Designing a minibinder against acetolactate synthase

The target is acetolactate synthase from Rhodobacterales.

Target sequence: MVPVPSGQHVELTEVLLDDTPGETWARFRFVAPQIARDGGDISYETAIADMDALCRGLILPYLEEYDLDPRRIVISLSDRDVPFGAADPDATQFFEAYRPNAADCIWEEF

Starting binder sequence: NELKELLLSKARKIRKDYRKDNSGLYSKIDPLMKLLVATFFNKGEESRRSIKHIRDLILNGQYEDAFDEMEEFVESFYAQ

The two are predicted to dock like this:
């Protein structure tokens, strides 16, 4: 269980180093059942704070430990396990992107 | 409409270049997304939702779907 501000259950399921964008993106994919449209009580606005905390508290230490230097961090939260690049119309998914900068995650709108 | 054609032309060129070689995709998509935001963000909730959806598709690696949505959004906006 990874601690986040909302207290929701969040579990890291996959880390991908993806060069498809023409630079390295580190994709951190999580399952968070409580964001589900049906029966979940975590809104996107609440999840933003959780994703910010995951970036600074889990992802930056992970990058340092494994000596990874991606240009961008992408966080996905999904209410169920959805393969990367796949569409699942029944799934609720939230995405955010950051640029790592020292001990901070700089949010990137695009 | 000159802006409509500019946006469609840029999206189509980036898509063509991506299909040949994905080197530099981010550096080309980023300015296009910023232009879409700057142009359409204040044009209503529907436009903001469309831009967010395009961003989500990019962040989930669904690049062909993102290009489809970009073109559909621009076409639909100027068809009103």
């Amino acid at each position: 269980m990874v601690p986040v501000p909302s207290g929701q259950h969040v579990e890291l399921t996959e880390v991908l180093l993806d060069d498809t964008p023409g630079e390295t993106w580190a994709r951190f994919r999580f399952v968070a059942p409580q964001i589900a449209r049906d029966g979940g009580d975590i809104s996107y606005e609440t999840a933003i704070a959780d994703m910010d905390a995951l970036c600074r508290g889990l992802i930056l230490p992970y990058l340092e430990e494994y000596d990874l230097d991606p240009r961008r961090i992408v966080i996905s939260l999904s209410d169920r396990d959805v393969p990367f690049g796949a569409a699942d119309p029944d799934a609720t998914q939230f995405f955010e992107a950051y640029r790592p900068n020292a001990a901070d995650c700089i949010w990137e709108e695009f | 409409n000159e802006l409509k054609e500019l946006l469609l032309s840029k999206a189509r060129k980036i898509r063509k270049d991506y299909r040949k070689d994905n080197s530099g995709l981010y550096s080309k998509i980023d300015p296009l997304m910023k232009l879409l935001v700057a142009t359409f963000f204040n044009k209503g909730e529907e436009s903001r939702r469309s831009i967010k959806h395009i961003r989500d598709l990019i962040l989930n690696g669904q690049y062909e779907d993102a290009f489809d949505e970009m073109e559909e959004f621009v076409e639909s906006f100027y068809a009103q």

All structures and binding effects here are computational predictions, with no experimental measurements behind them.

What does Y18F do in the binder's first helix? Predicted affinity stays about the same. Y18 only grazes target T20, and phenylalanine, which lacks the hydroxyl, makes no steady contact. Binder R55 gains packing against target E109, while binder N22 loses its hydrogen bond to the target's T20 backbone. The starting design remains the parent sequence.

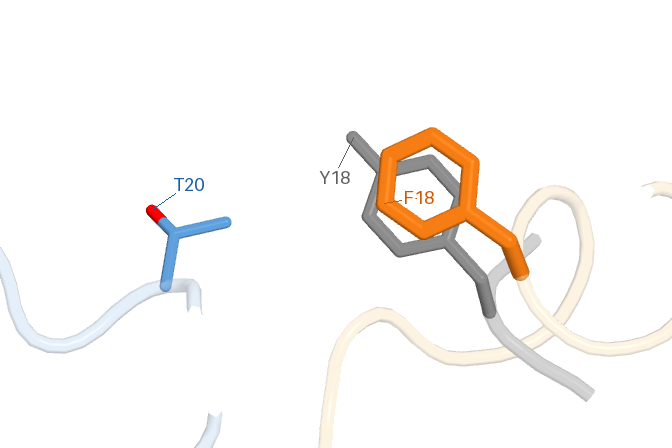
Y18F beside target T20, with the old side chain in gray, the new one in orange and target residues in blue. The close-ups each come from a single predicted structure, whose polar contacts are dashed; a bond that most other predictions lack is treated as absent in the text.

How does N60V fare in the third helix? It scores far below the parent sequence and is dropped. N60 hydrogen-bonds to target R29 and the A86 backbone, forms a backbone-to-backbone bond with G85, and rests against F95. With valine, the binder cannot be placed reliably on the target. A branched, nonpolar side chain probably cannot stand in for the amide at this polar spot.

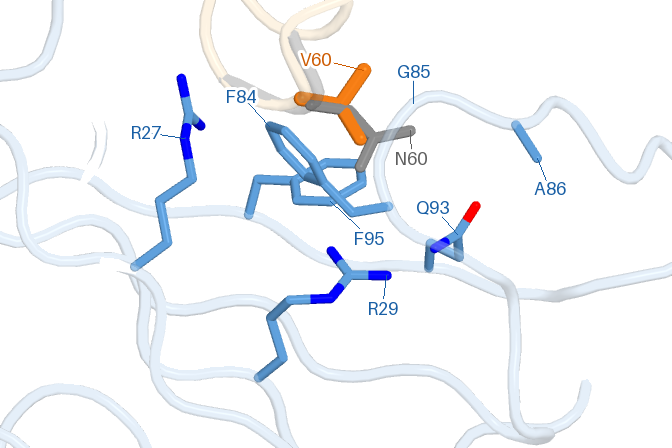
N60V with target R27, R29, F84, G85, A86, Q93 and F95.

What happens with Y26T in the second helix? Predicted affinity holds level, and the mutation is not kept. Y26 lies against target E23, W25 and R72, hydrogen-bonding to R72 and, through its backbone, to P21. Threonine keeps the backbone bond and the E23 and W25 packing. It gives up R72 but adds hydrogen bonds to E23 and the P21 backbone, while binder D30 forms a salt bridge with R72. These gains may offset the missing ring.

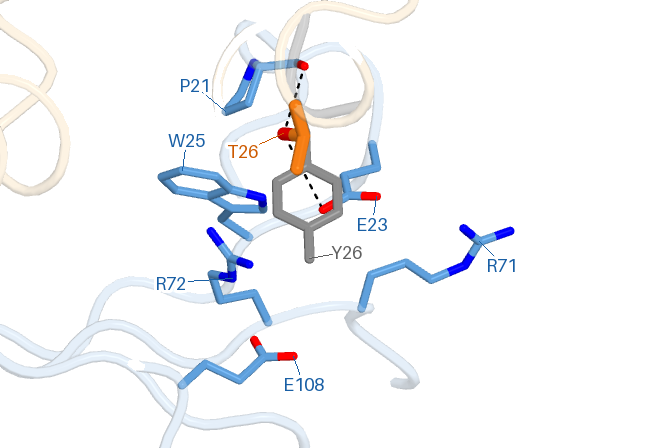
Y26T with target P21, E23, W25, R71, R72 and E108.

What about D30S, a turn further along that helix? Predicted affinity rises sharply, and this becomes the parent sequence. D30 brushes target R72 and F110, whereas serine brushes only F110, and binder R55 gains packing on target E109. These small changes do not explain so large an effect. Possibly a neutral residue sits more comfortably near the target's acidic end, where E108 and E109 precede F110.

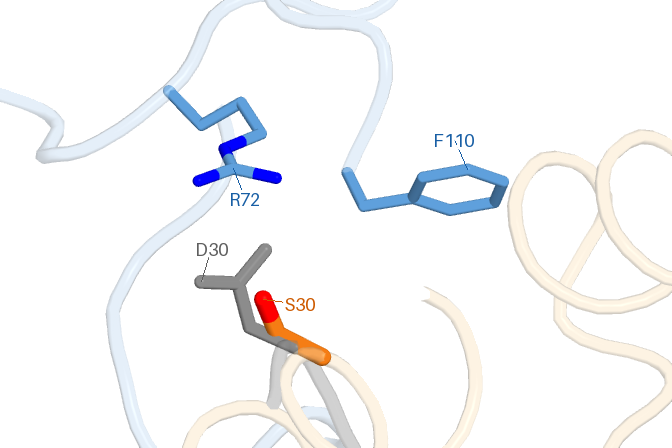
D30S with target R72 and F110.

How does the binder respond to P31A in the second helix together with F41G in a loop? The pair scores above the parent sequence, and both are carried forward. Neither position holds a steady target contact before or after. Binder S30 now packs on target F110, though binder Y26 and N60 lose hydrogen bonds to target R72 and A86, respectively. Replacing proline may steady the helix, but neither mutation can be credited separately.

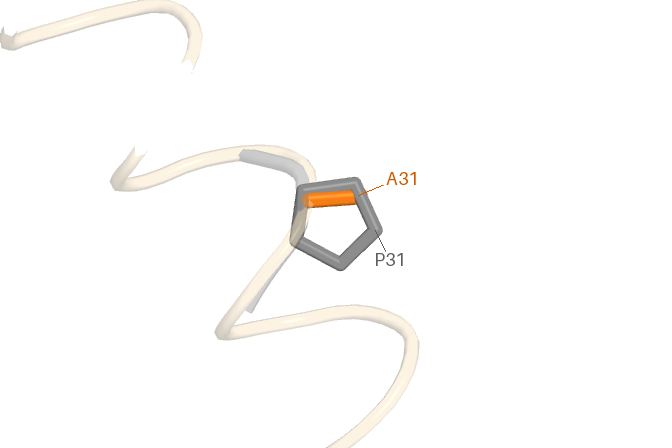
P31A, with no target residue close enough to be drawn.

What comes of pairing G24I, in the loop before the second helix, with D56Q in the third helix? Predicted affinity falls steeply, so both are discarded. G24 skims target P21 and G22, while isoleucine has no steady contact. Position 56 rests on target F95 either way. Binder N22 trades its hydrogen bond to the target's D19 backbone for one with G22, and binder Y63 loses its bond to target T20. The loop may need glycine's flexibility, although D56Q could also contribute.

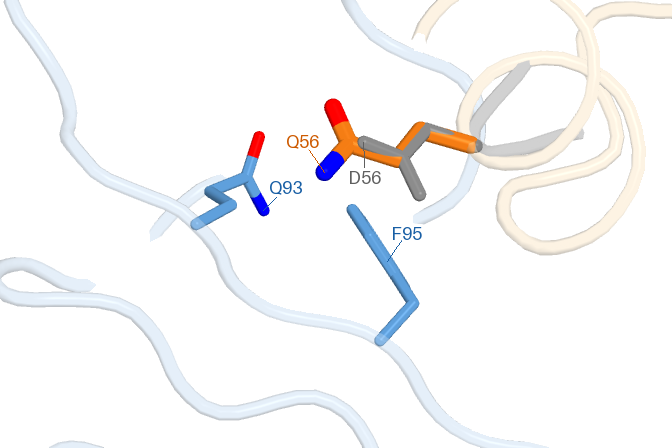
D56Q with target Q93 and F95.

And S23P, in the same loop? This variant scores well below the parent sequence and is set aside. Neither serine nor proline steadily touches the target. Binder Y26 regains its hydrogen bond to target R72, but the bonds from binder N22 and Y63 to target D19 and T20 disappear again. Proline restricts the backbone, so it may bend the loop away from a shape that suits the target.

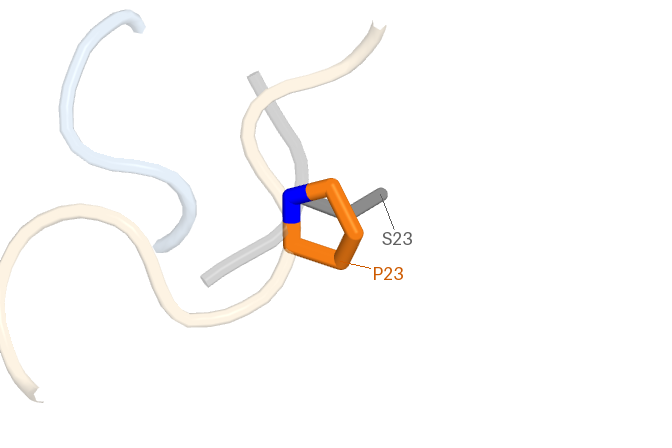
S23P, with no target residue close enough to be drawn.

What follows from K34F in the second helix and L59W in the third? A large fall in predicted affinity leaves the parent sequence in place. K34 lies against target F110, a contact phenylalanine fails to keep. L59 nestles among target W25, V74, F95, E96 and A97, with its backbone bonded to R27. Tryptophan loses W25 and E96 and reaches F110. The whole binder shifts, and its N22 loses the bonds to target D19 and T20. The larger ring may crowd the site, but the two mutations' effects cannot be separated.

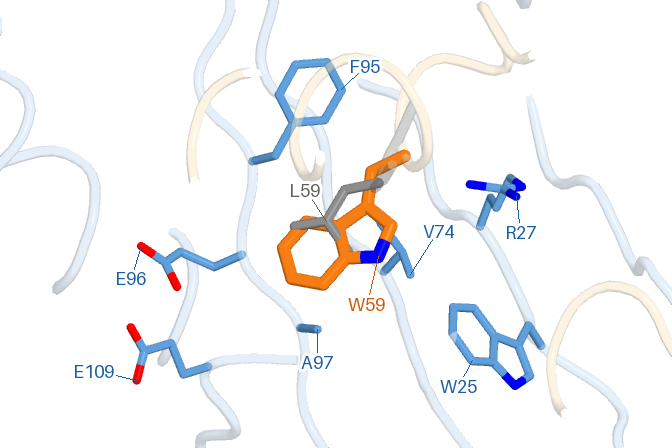
L59W with target W25, R27, V74, F95, E96, A97 and E109.

How does E72K, in the fourth helix, compare? It scores level with the parent sequence and is not adopted. Neither side chain makes steady contact with the target, which probably explains why reversing the charge matters so little.

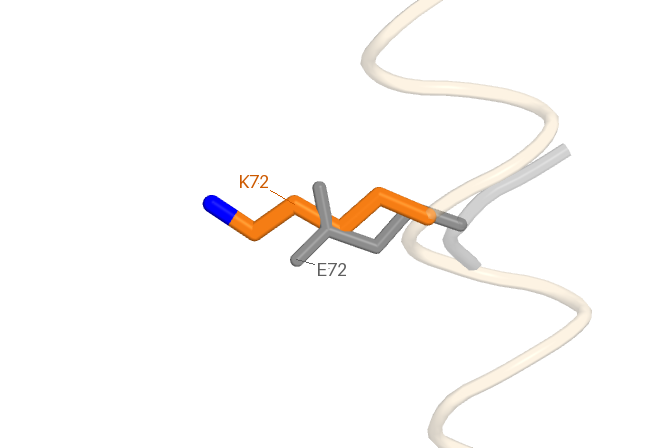
E72K, with no target residue close enough to be drawn.

What do L35I and L36M do together in the second helix? Predicted affinity rises, and both join the parent sequence. Neither position has a steady target contact with the old or new side chain. Binder I51 gains packing on target F110 as binder S30 loses it. These hydrophobic swaps may adjust how the helices settle around F110, though their individual contributions are unknown.

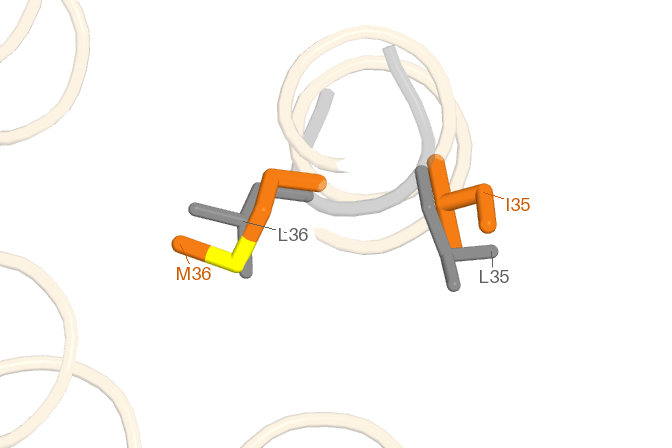
L35I and L36M, with no target residue close enough to be drawn.

What is the effect of K34D alone? The design scores far below the parent sequence, which keeps its lysine. K34 packs on target F110, and aspartate makes no steady contact. Lysine's long, flexible chain probably reaches the ring in a way that neither aspartate nor the earlier phenylalanine can. Aspartate also brings negative charge toward the target's acidic end.

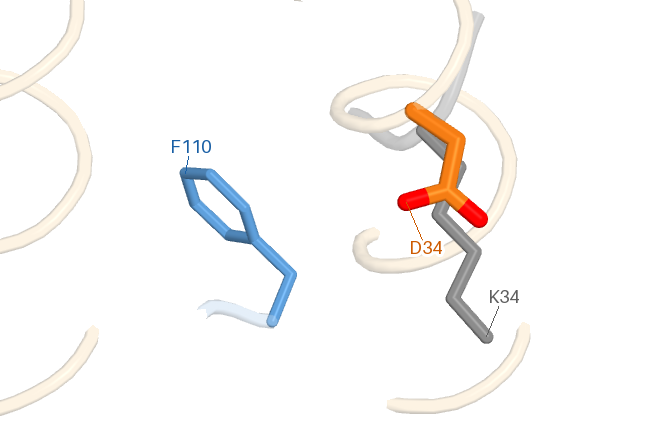
K34D with target F110.

How do I51E and L59M fare together in the third helix? Predicted affinity falls a long way, and neither is retained. I51 packs on target F110, but glutamate does not. Methionine keeps most of leucine's contacts, exchanging target W25 for F110. Binder M33, K34 and V37 all lose F110, despite new contacts elsewhere from binder Y18 and L25 to target T20. A charge in the nonpolar cradle around F110 is a plausible cause, though L59M may share responsibility.

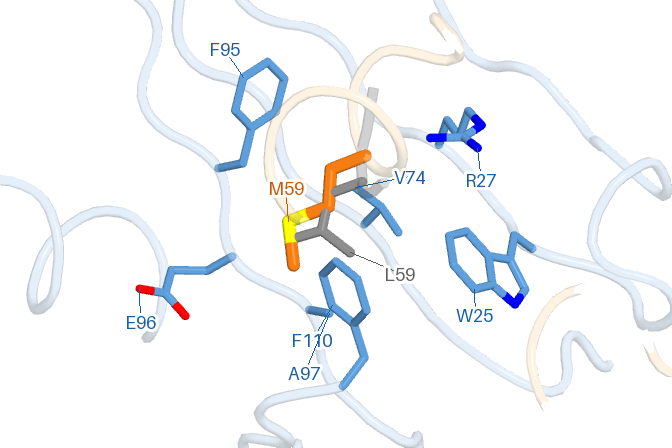
L59M with target W25, R27, V74, F95, E96, A97 and F110.

What about V37N in the second helix with G61A in the loop after the third? The combination scores below the parent sequence and is left behind. V37 packs on target F110, which the polar asparagine only grazes, and binder I51 loses F110 while S30 regains it. G61 lightly touches target R27 and F84, whereas alanine packs on F84. A looser hold on F110, a strained loop, or both could be responsible.

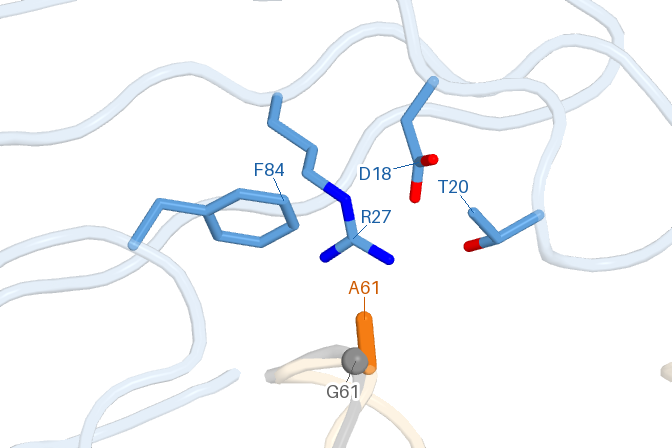
G61A with target D18, T20, R27 and F84.

What does G61L do by itself? Predicted affinity falls heavily, so glycine stays. Leucine packs on target F84, as alanine did, but binder N22 loses its backbone partners, target D19 and T20, and binder L25 comes off target P21. Both substitutions fit the idea that this turn needs glycine's small size or backbone freedom more than it needs contact with F84.

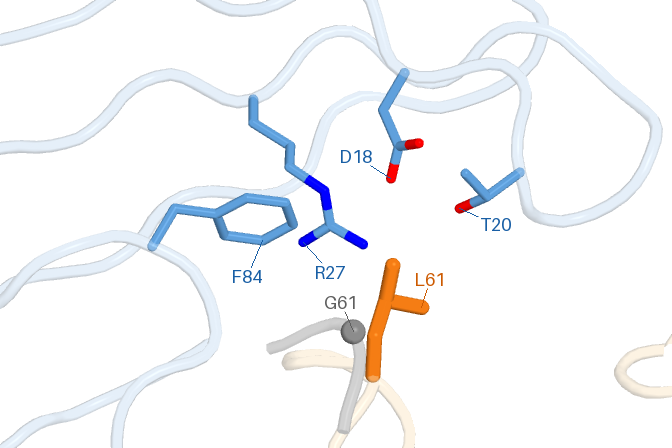
G61L with target D18, T20, R27 and F84.

How does the neighboring mutation Q62N turn out? Predicted affinity is essentially unchanged, as is the parent sequence. Q62 rests on target G85, and the shorter asparagine loses that contact. Binder L59 also loses target V74, while binder S30 and Y63 gain packing on target F110 and P21, respectively. The G85 contact appears dispensable.

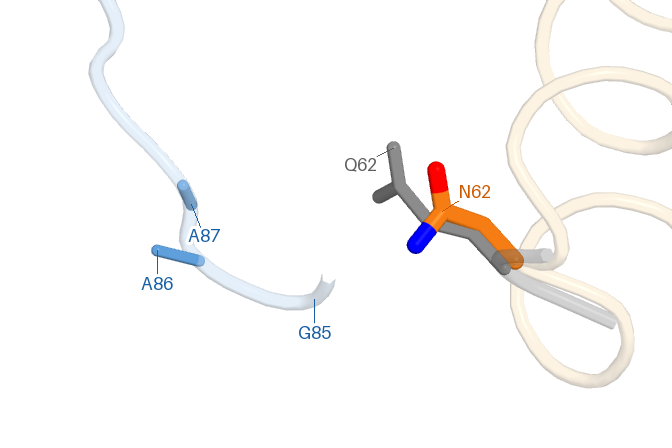
Q62N with target G85, A86 and A87.

What happens with N22L, in the loop before the second helix? It scores far below the parent sequence and is not taken forward. N22 hydrogen-bonds to the backbone of target D19 and T20, while leucine can only pack against T20. Binder Y63 also loses its bond to T20, and binder K34 and I51 lose target F110, though S30 gains it. The amide probably anchors this loop in a way that nonpolar contact cannot.

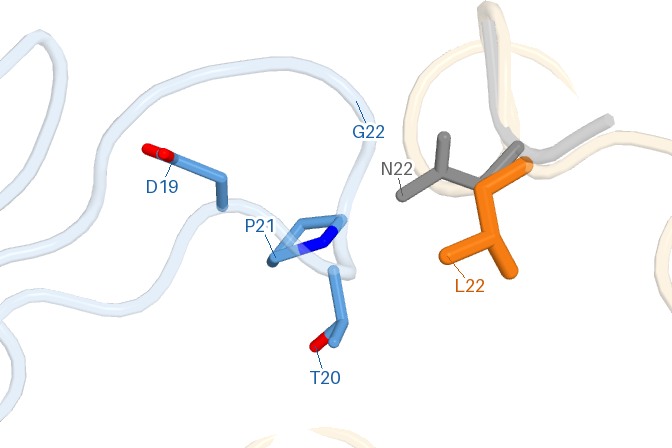
N22L with target D19, T20, P21 and G22.

The best design overall carries D30S, P31A, L35I, L36M and F41G. Its predicted affinity is far above that of the starting design, and its interface is modelled with confidence.

Final binder sequence: NELKELLLSKARKIRKDYRKDNSGLYSKISALMKIMVATFGNKGEESRRSIKHIRDLILNGQYEDAFDEMEEFVESFYAQ

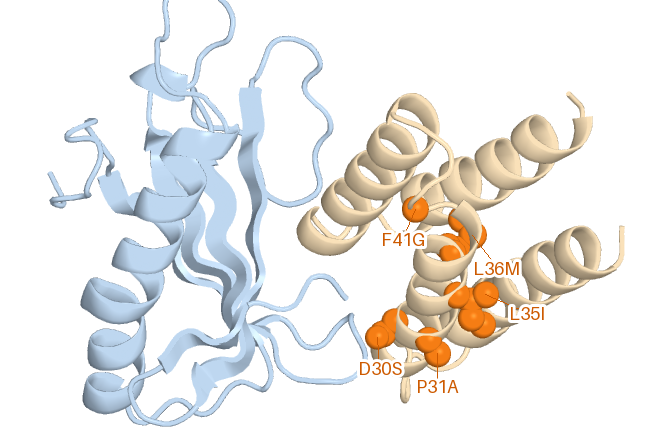
The final complex, with the target in pale blue, the binder in pale orange and side chains that differ from the start as orange spheres.

For this target, the predictions favor a largely nonpolar cradle for its F110, built from binder M33, K34, V37 and I51, with the long lysine kept at 34. They favor a small, neutral serine at 30, which finally hydrogen-bonds to the F110 backbone. Binder L59 fills the patch formed by target W25, V74, F95 and A97, although its replacements were tried only alongside other mutations. Binder R55, never varied, forms a salt bridge with target E96 and bonds to the E108 and E109 backbone.

The predictions also favor asparagine at binder 22 and 60, bonding to the target's D19–T20 backbone and R29, respectively, and glycine at 61. Binder positions 18, 26, 62 and 72 tolerate the substitutions tried. The changes to avoid are acidic side chains near target F110, nonpolar replacements for either anchoring asparagine, proline at binder 23, and bulk at 61 or possibly 24.